# Reading a nanobody interface with UPF0250 protein IMCC1989_2420

The starting design is a 112-residue nanobody that sits across several strands and a loop of UPF0250 protein IMCC1989_2420, from Gammaproteobacteria.

Target sequence: MADNVNDQSTTPPVIEFPCHNYPVKIMGEASDTFLEFVLATTEVYAPNFDRNKVALKQSSKAKFSSVTVFITATGAKQLEEYHQALKANTAVKIVL

Starting design: EVQLVESGGGLVQAGGSLRLSCVASGIDIEDSLMAWYRQPPGNERDWVATIFDDETYYADSVKGRFTVSRDNAKNTLYLQMNSLEPEDTATYYCWDIYDDIWGQGTLVTVSS

A model of the two together, with the target as the first chain:
């Protein structure tokens, strides 16, 4: 995982925390529990996220799922810990 | 059993274009989660692009310049690289994420 987006903040946009509606996309193996896992983990690290903005997509043969959530990013450490927690489940393959 | 073979790398001047290919065998790329990564000399592998069904995703550093696509009939994943910069110099790998299989890589060198 990128350790700290702020280390690379030579780009023009300045990222201010809190950053509202920060998109996170989680891709991995499709299962009955994949969405439930993503939502439970998101609740721990970003408890104010809008559950009405959660999007789930399955690949055409339902082998893979993609979940998009929008969170309030409160700091680089929060994002790093969230990313690690998501990837601790072996079904999670990519977090963007 | 699963095998990925990258090709299309080479030496190109800044501003130029290359198209990389990743030919897959032992899997059906239409039914897979595939990505391109690159490893600059002396550095870690960096994510470049991912294709999920009909959707494509790109690292900020390549967005607008690189395009990932696939040809299911040829079982081949492509990376079209335009407006190349010296910072794009790297060995480029395709990755079958589900099976955790990497290709051998193809070297791209962008000279000024």
């Amino acid at each position: 995982m990128a350790d700290n987006v702020n280390d690379q903040s030579t780009t023009p946009p300045v990222i201010e925390f809190p950053c509202h509606n920060y998109p996170v996309k989680i891709m991995g193996e499709a299962s009955d529990t994949f969405l439930e896992f993503v939502l439970a983990t998101t609740e721990v690290y970003a408890p104010n996220f809008d559950r009405n903005k959660v999007a789930l997509k399955q690949s055409s043969k339902a082998k893979f799922s993609s979940v998009t959530v929008f969170i309030t990013a409160t700091g680089a450490k929060q994002l790093e810990e969230y990313h690690q927690a998501l990837k601790a489940n072996t079904a999670v393959k990519i977090v963007l | 059993e699963v095998q990925l073979v990258e090709s299309g790398g080479g030496l190109v001047q800044a501003g130029g274009s290359l198209r990389l290919s990743c030919v897959a065998s032992g899997i059906d790329i239409e039914d897979s989660l595939m990505a391109w990564y690159r490893q600059p000399p002396g550095n870690e592998r960096d994510w470049v692009a991912t294709i999920f069904d009909d959707e494509t995703y790109y690292a900020d550093s390549v967005k607008g310049r690189f395009t990932v696509s696939r040809d299911n009939a040829k079982n081949t994943l492509y990376l079209q690289m335009n407006s190349l910069e010296p910072e794009d110099t790297a060995t480029y790998y395709c990755w079958d994420i589900y099976d955790d299989i990497w290709g051998q890589g193809t070297l791209v060198t962008v000279s000024s």

Structures and outcomes alike are computed rather than measured, so every verdict on binding is a prediction. Numbering is sequential along each chain and follows no antibody scheme.

In the binder's CDR2, F52 lies against target M27, K57, Q58, S59, F64, S65 and S66. Beside it, binder D53 hydrogen-bonds to target S60, binder E55 forms a salt bridge with target K57, and binder Y57 rests on target K25, M27 and L96. Binder T50 meets target I94, and framework W47 meets target L96.

From CDR1, D31 touches target K61 and L33 covers target M27 and F64. From CDR3, I97 leans on target K93 and I94, and Y98 on target E29, K63 and F64.

Each variant is compared with the parent sequence, meaning the best design so far, and its swaps are dropped unless it improves on that parent.

## Variant 1: L33→Y and Y98→R

For L33→Y with Y98→R, the predicted consequence for complex formation is a large loss. In the parent, both positions contact target F64, and the leucine also covers target M27. The variant has no reliable placement, so crowding by tyrosine and repulsion between arginine and target K63 are only possibilities.

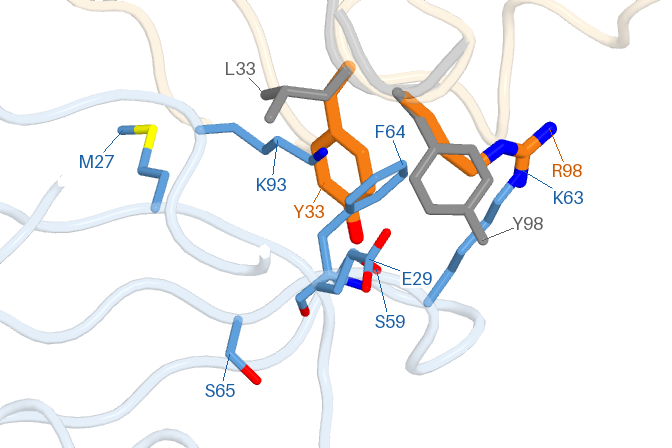
L33→Y and Y98→R laid onto the parent's pose near target M27, K63 and F64, with old side chains gray, new ones orange and target residues blue. Throughout, dashed lines are the polar contacts of just the one model drawn; only those that persist from model to model count as bonds in the text.

## Variant 2: F52→W and Y98→D

The pair F52→W and Y98→D is predicted to underperform the parent sequence. Tryptophan may be too large for the site between target M27 and S59, while aspartate brings a like charge toward target E29. With no dependable model of the complex, neither explanation can be checked.

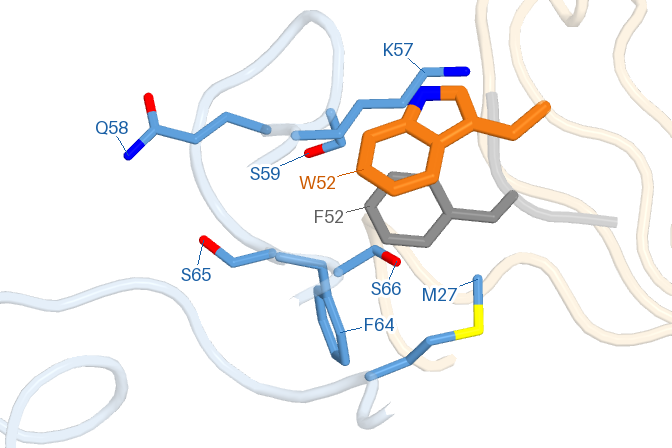
F52→W among target M27, K57 to S59 and F64 to S66.

## Variant 3: T50→N, F52→A and Y98→N

Together, T50→N, F52→A and Y98→N are expected to leave the binder less able to bind. Alanine removes the ring that spanned the target strands, and asparagines replace side chains that touched target I94 and F64. Lost nonpolar packing is a plausible cause, though the new contacts are uncertain.

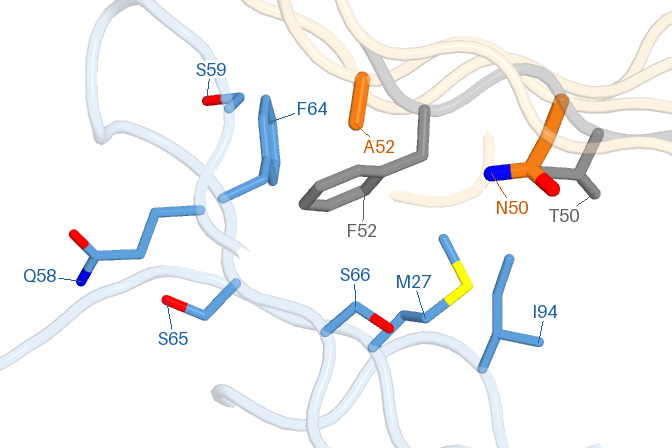
F52→A and T50→N near target M27, S59, F64 and I94.

## Variant 4: D53→N and I97→Q

Carrying D53→N and I97→Q, the design is predicted to be a weaker binder than its parent. No convincing pose emerges. Neutral asparagine may accept hydrogen bonds from target S60 less well than aspartate, and glutamine may suit target I94 less well than isoleucine.

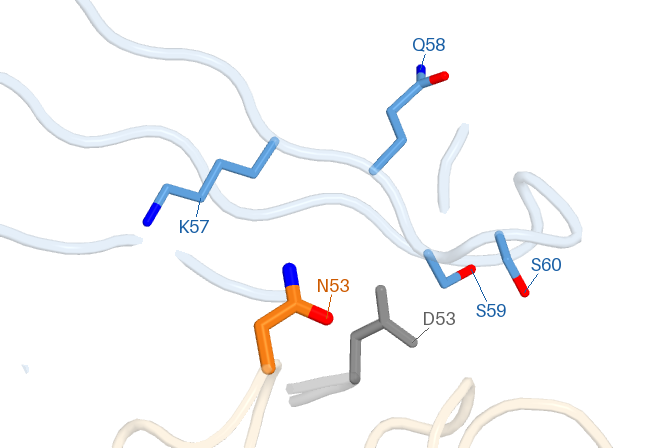
D53→N beside target K57, Q58, S59 and S60.

## Variant 5: S32→N and E55→R

The S32→N, E55→R variant looks like a step backward in predicted binding. Binder S32 only grazes target F64, whereas binder E55 pairs with target K57. Facing that lysine with another positive charge is the natural suspect, but the swaps come together and the variant's placement is unresolved.

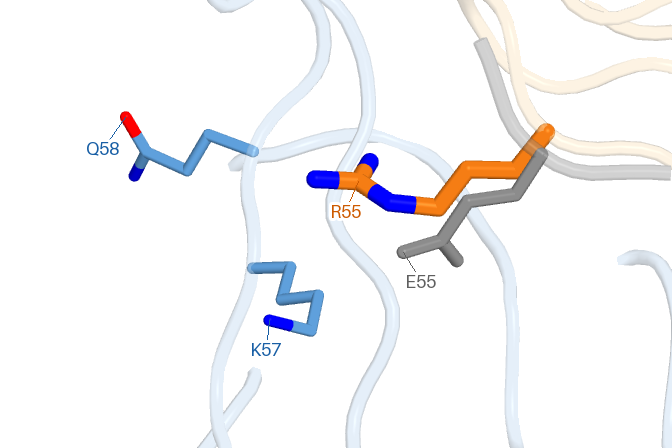
E55→R beside target K57 and Q58.

## Variant 6: L33→W and F52→L

The computed effect of L33→W with F52→L on complex formation is a loss. Both original side chains lie on target M27 and F64. Enlarging one while shrinking the other probably fails to preserve their combined shape, although there is no trustworthy pose to inspect.

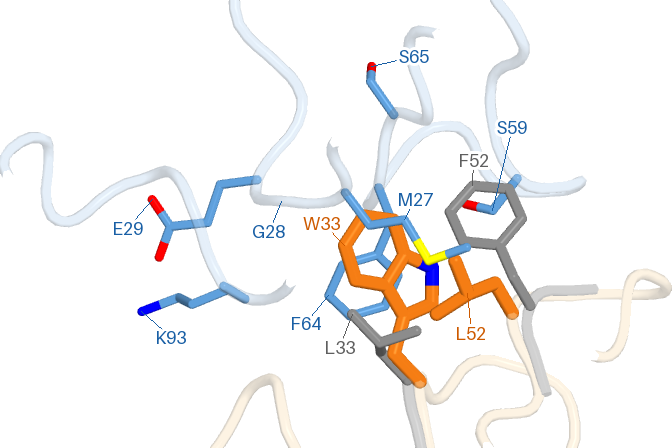
F52→L and L33→W laid onto the parent's pose near target M27, S59 and F64.

## Variant 7: S32→D and Y98→G

The pair S32→D and Y98→G is predicted to outperform the parent sequence. Where serine only brushed target F64, binder D32 makes a salt bridge with target K63. Nearby, binder E30 gains a salt bridge with target K61, and binder D31 a hydrogen bond to target S59.

Glycine gives up most of the tyrosine's contact with target E29, K63 and F64, so that ring appears dispensable here. Better pairing of an acidic CDR1 with the basic target loop may explain the gain, though neither swap is isolated. Both carry forward.

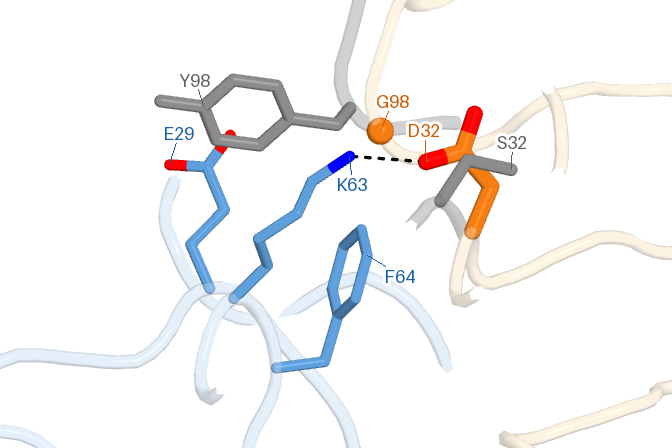
Y98→G and S32→D near target E29, K63 and F64.

## Variant 8: D31→R and Y57→R

With D31→R and Y57→R, the binder is expected to be far less able to bind. In the parent, D31 hydrogen-bonds to the target loop from S59 to K61, and Y57 lies on target K25, M27 and L96. The variant cannot be placed reliably, but each arginine would land near a target lysine, which suggests repulsion.

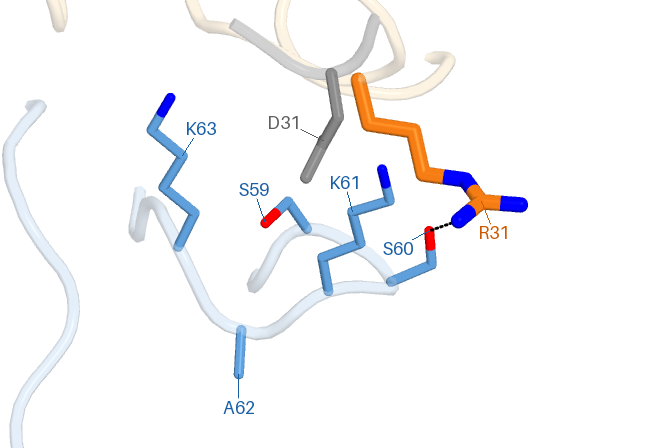
D31→R beside the target loop from S59 to K63.

## Variant 9: D32→S and F52→E

Carrying D32→S and F52→E, the design is a much weaker binder in the prediction. Serine cannot keep the salt bridge to target K63, and glutamate puts a charge where a ring covered target M27 and F64. Burying that charge would probably be costly, though the model settles on no clear arrangement.

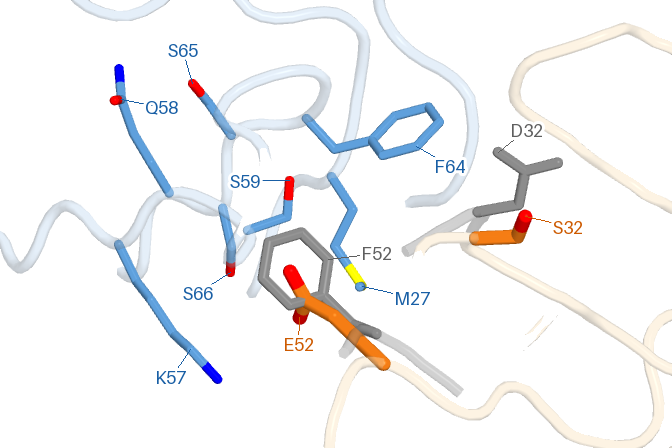
F52→E and D32→S with target M27, K57 to S59 and F64 to S66.

## Variant 10: E30→D, D31→L and T50→V

The E30→D, D31→L, T50→V variant looks like a large improvement in predicted binding. The shorter acid at binder position 30 changes partners from target K61 to K63. Binder D32 loses its own bridge to that lysine and settles against target F64. Binder L31 has no steady contact, so the former aspartate's hydrogen bonds are gone.

On the strands, binder T50 had only skimmed target M27 and I94 in this parent, whereas V50 sits against target M27 and L96. Binder Y37 picks up target I94, while binder L33 loses target M27. Valine replaces threonine's hydroxyl with a methyl, which plausibly suits this greasy patch, but the credit belongs to the set. All three swaps carry forward.

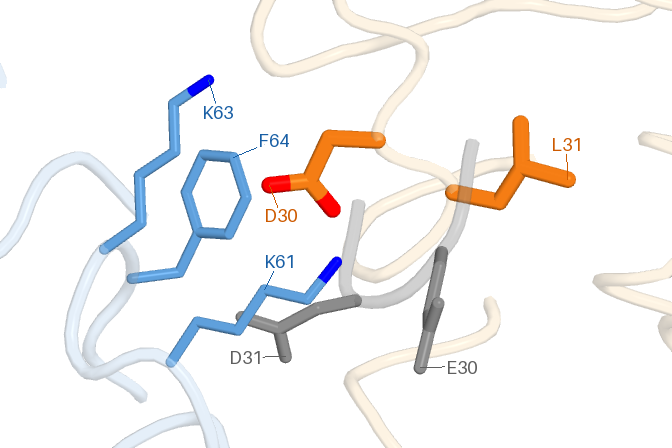
D31→L and E30→D near target K61, K63 and F64, with the earlier binder laid onto the variant's pose.

## Variant 11: L33→V and F52→Y

For L33→V with F52→Y, the modelled consequence is a large loss in binding. Binder V33 still touches target F64, and binder Y52 keeps most of the ring contacts while hydrogen-bonding to the target backbone at K57, S59, F64 and S66. The pose shifts, however, and target F64 loses binder D32 and gains binder I97. Making room for the hydroxyl may cost more than its hydrogen bonds return, or valine may fill its space less well.

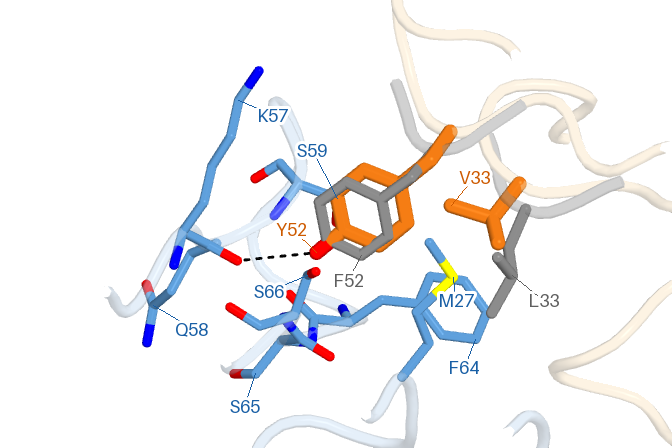
F52→Y and L33→V among target M27, K57, S59, F64 and S66.

## Variant 12: F52→L, D53→N and G98→N

The set F52→L, D53→N and G98→N is predicted to fall far short of the parent sequence. It removes the ring on the target strands, neutralizes the acid at target S60 and adds a side chain near target E29 and F64. No firm pose results. The first two swaps have each appeared in a losing variant, which casts suspicion on both without separating them.

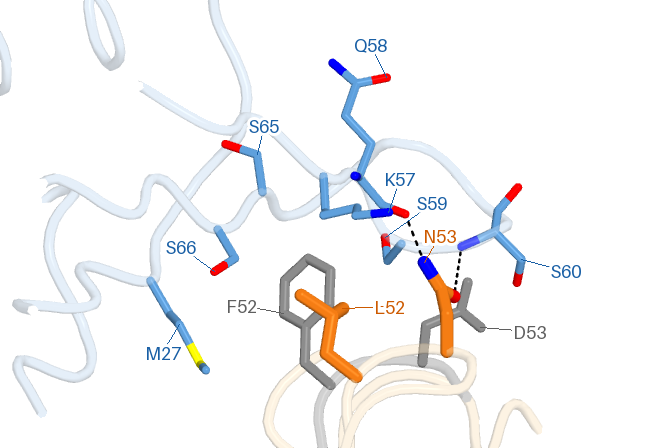
F52→L and D53→N near target M27, S59, S60 and S66.

## Variant 13: W95→F and I97→A

Together, W95→F and I97→A are expected to leave the binder better able to bind. The tryptophan hardly reached target K93 and I94, but phenylalanine rests on both, while alanine keeps only the lysine contact. Target I94 loses binder Y37 and gains binder L33 and V50, and L33 also regains target M27. Smaller CDR3 side chains may let the nonpolar surfaces fit more closely. Both swaps carry forward.

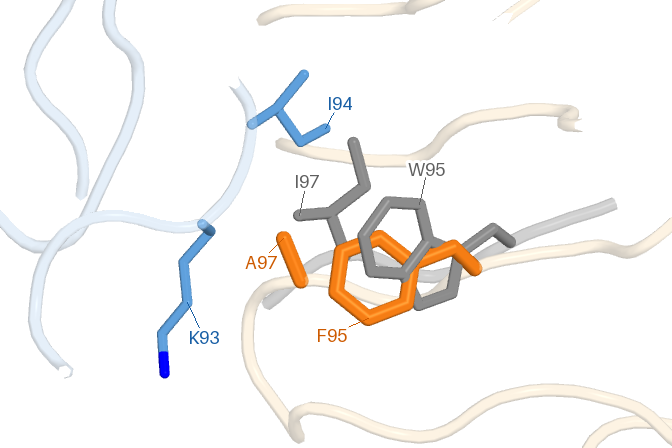
I97→A and W95→F beside target K93 and I94.

## Variant 14: D30→E, F52→W and Y57→D

Carrying D30→E, F52→W and Y57→D, the design is predicted to bind far more weakly. Binder E30 loses the bridge to target K63, which binder D32 takes over while leaving target F64. Tryptophan keeps the phenylalanine's partners. Binder D57 gains a salt bridge with target K25, but both it and binder V50 lose target M27. Uncovering that methionine may outweigh the new charge pair.

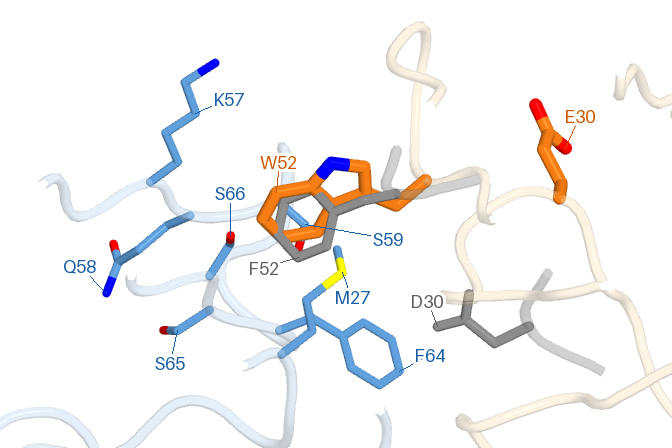
F52→W and D30→E with target M27, K57 to S59 and F64 to S66.

## Variant 15: L33→P, E55→T and F95→H

The L33→P, E55→T, F95→H variant looks like a long step backward in predicted binding. Proline keeps target F64 but loses M27 and I94, threonine trades the salt bridge with target K57 for a hydrogen bond, and histidine finds no steady partner. The pose shifts, and binder D30 and D100 lose their bridges to target K63 and K93, respectively. Lost packing and lost charge pairing probably both contribute.

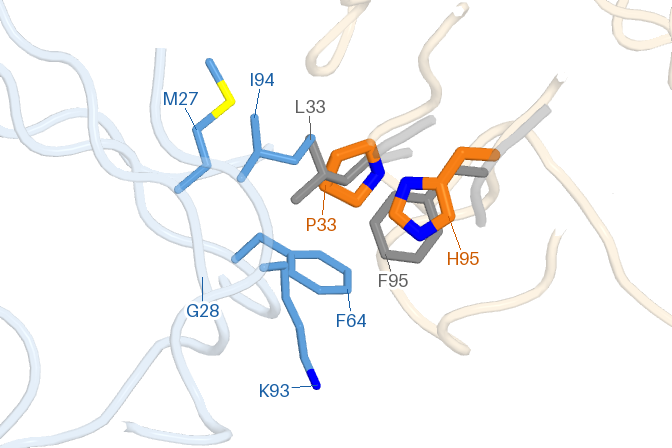
L33→P and F95→H near target M27, F64, K93 and I94.

## Variant 16: D30→S and D53→E

The computed consequence of D30→S with D53→E is a loss in binding. Glutamate preserves the aspartate's contacts with target S59 and S60, including the hydrogen bonds. Serine drops the bridge to target K63, although binder D32 picks it up. The replacement bridge may be less favorable, or the longer glutamate strained, but the contacts do not settle it.

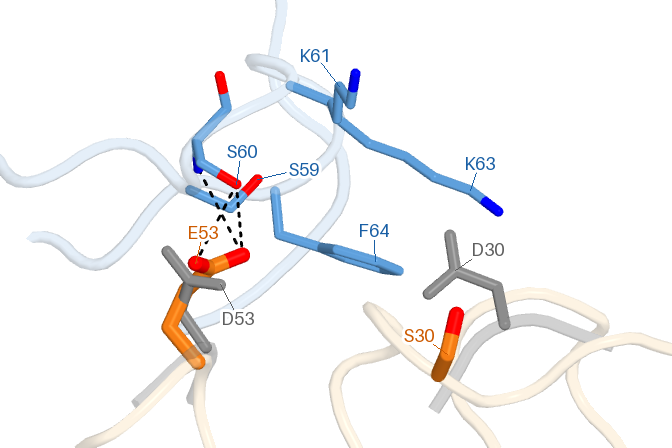
D53→E and D30→S near target S59, S60, K61 and K63.

## Variant 17: D30→Q and D53→Q

The pair D30→Q and D53→Q is predicted to underperform the parent sequence by a wide margin. The bridge to target K63 disappears, this time without a substitute. Binder Q53 keeps the hydrogen bond to the backbone of target S60 but loses the one to its side chain. This suggests that the lysine-bearing loop prefers acids to neutral amides.

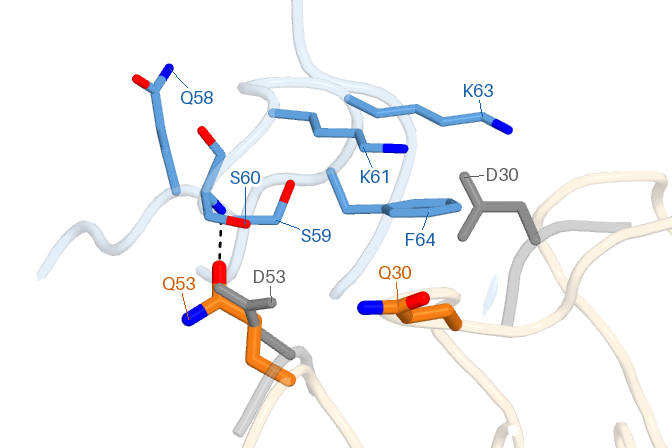
D53→Q and D30→Q near target S59, S60, K61 and K63.

## Variant 18: A35→Y, A97→V and D100→L

With A35→Y, A97→V and D100→L, the binder is expected to be much less able to bind. Tyrosine reaches target I94, which alanine only grazed, and valine stays on target K93, but leucine forfeits the salt bridge to that lysine. The binder shifts, gaining hydrogen bonds to target K61, while binder L33 and V50 leave target M27 and binder D30 leaves target K63. The bulky tyrosine may be wedging the surfaces apart.

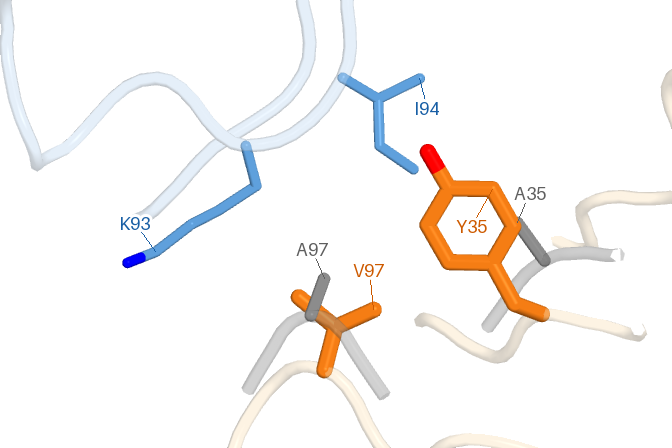
A97→V and A35→Y beside target K93 and I94.

## Variant 19: D32→S and V50→T

Carrying D32→S and V50→T, the design is predicted to be a far weaker binder. In this parent, D32 bridges to target K61 and rests on target F64, whereas serine merely brushes the ring. Threonine keeps target M27 but loses I94 and L96. Binder D30 also parts from target K63, and binder F95 from target I94. Both swaps restore starting residues, which suggests that at least one of the earlier changes at these positions matters.

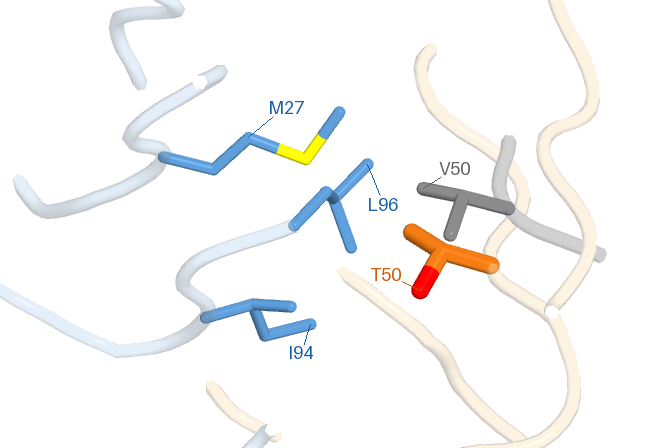
V50→T beside target M27, I94 and L96.

## What this target wants from a binder

The best design is variant 13, predicted to bind far better than the start, with a confidently modelled interface. It carries E30→D, D31→L, S32→D, T50→V, W95→F, I97→A and Y98→G.

Final sequence: EVQLVESGGGLVQAGGSLRLSCVASGIDIDLDLMAWYRQPPGNERDWVAVIFDDETYYADSVKGRFTVSRDNAKNTLYLQMNSLEPEDTATYYCFDAGDDIWGQGTLVTVSS

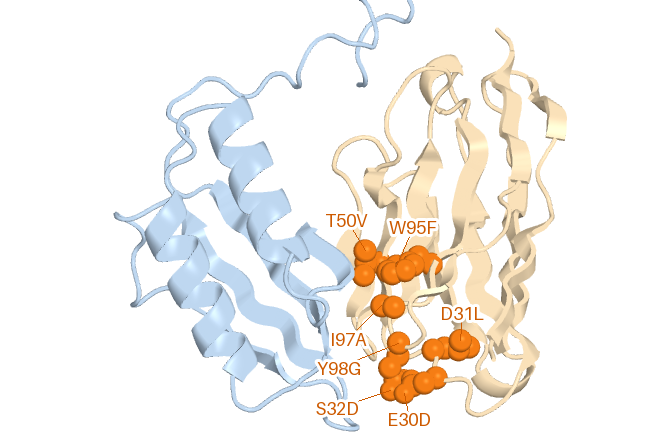
The whole final complex, with the target pale blue, the binder pale orange and side chains that differ from the start as orange spheres.

The predictions favor a close nonpolar fit over target M27, F64, I94 and L96, supplied by binder L33, W47, V50, F52, Y57 and F95. Phenylalanine at binder position 52 appears central, since every variant that replaces it fares worse, although always alongside other swaps.

Around that core, they favor acids. Binder D30 pairs with target K63, D32 with target K61, E55 with target K57 and D100 with target K93, while binder D53 hydrogen-bonds to target S60. Small residues suffice at binder positions 97 and 98, and position 31 need not make a steady contact.

The predictions disfavor variants that put positive charge near the target's lysines, strip away the acids, introduce polar groups into the core or add bulk at binder positions 33, 35 and 52. An extra hydrogen bond or salt bridge appears to be worth little here if it disturbs the packing on the strands.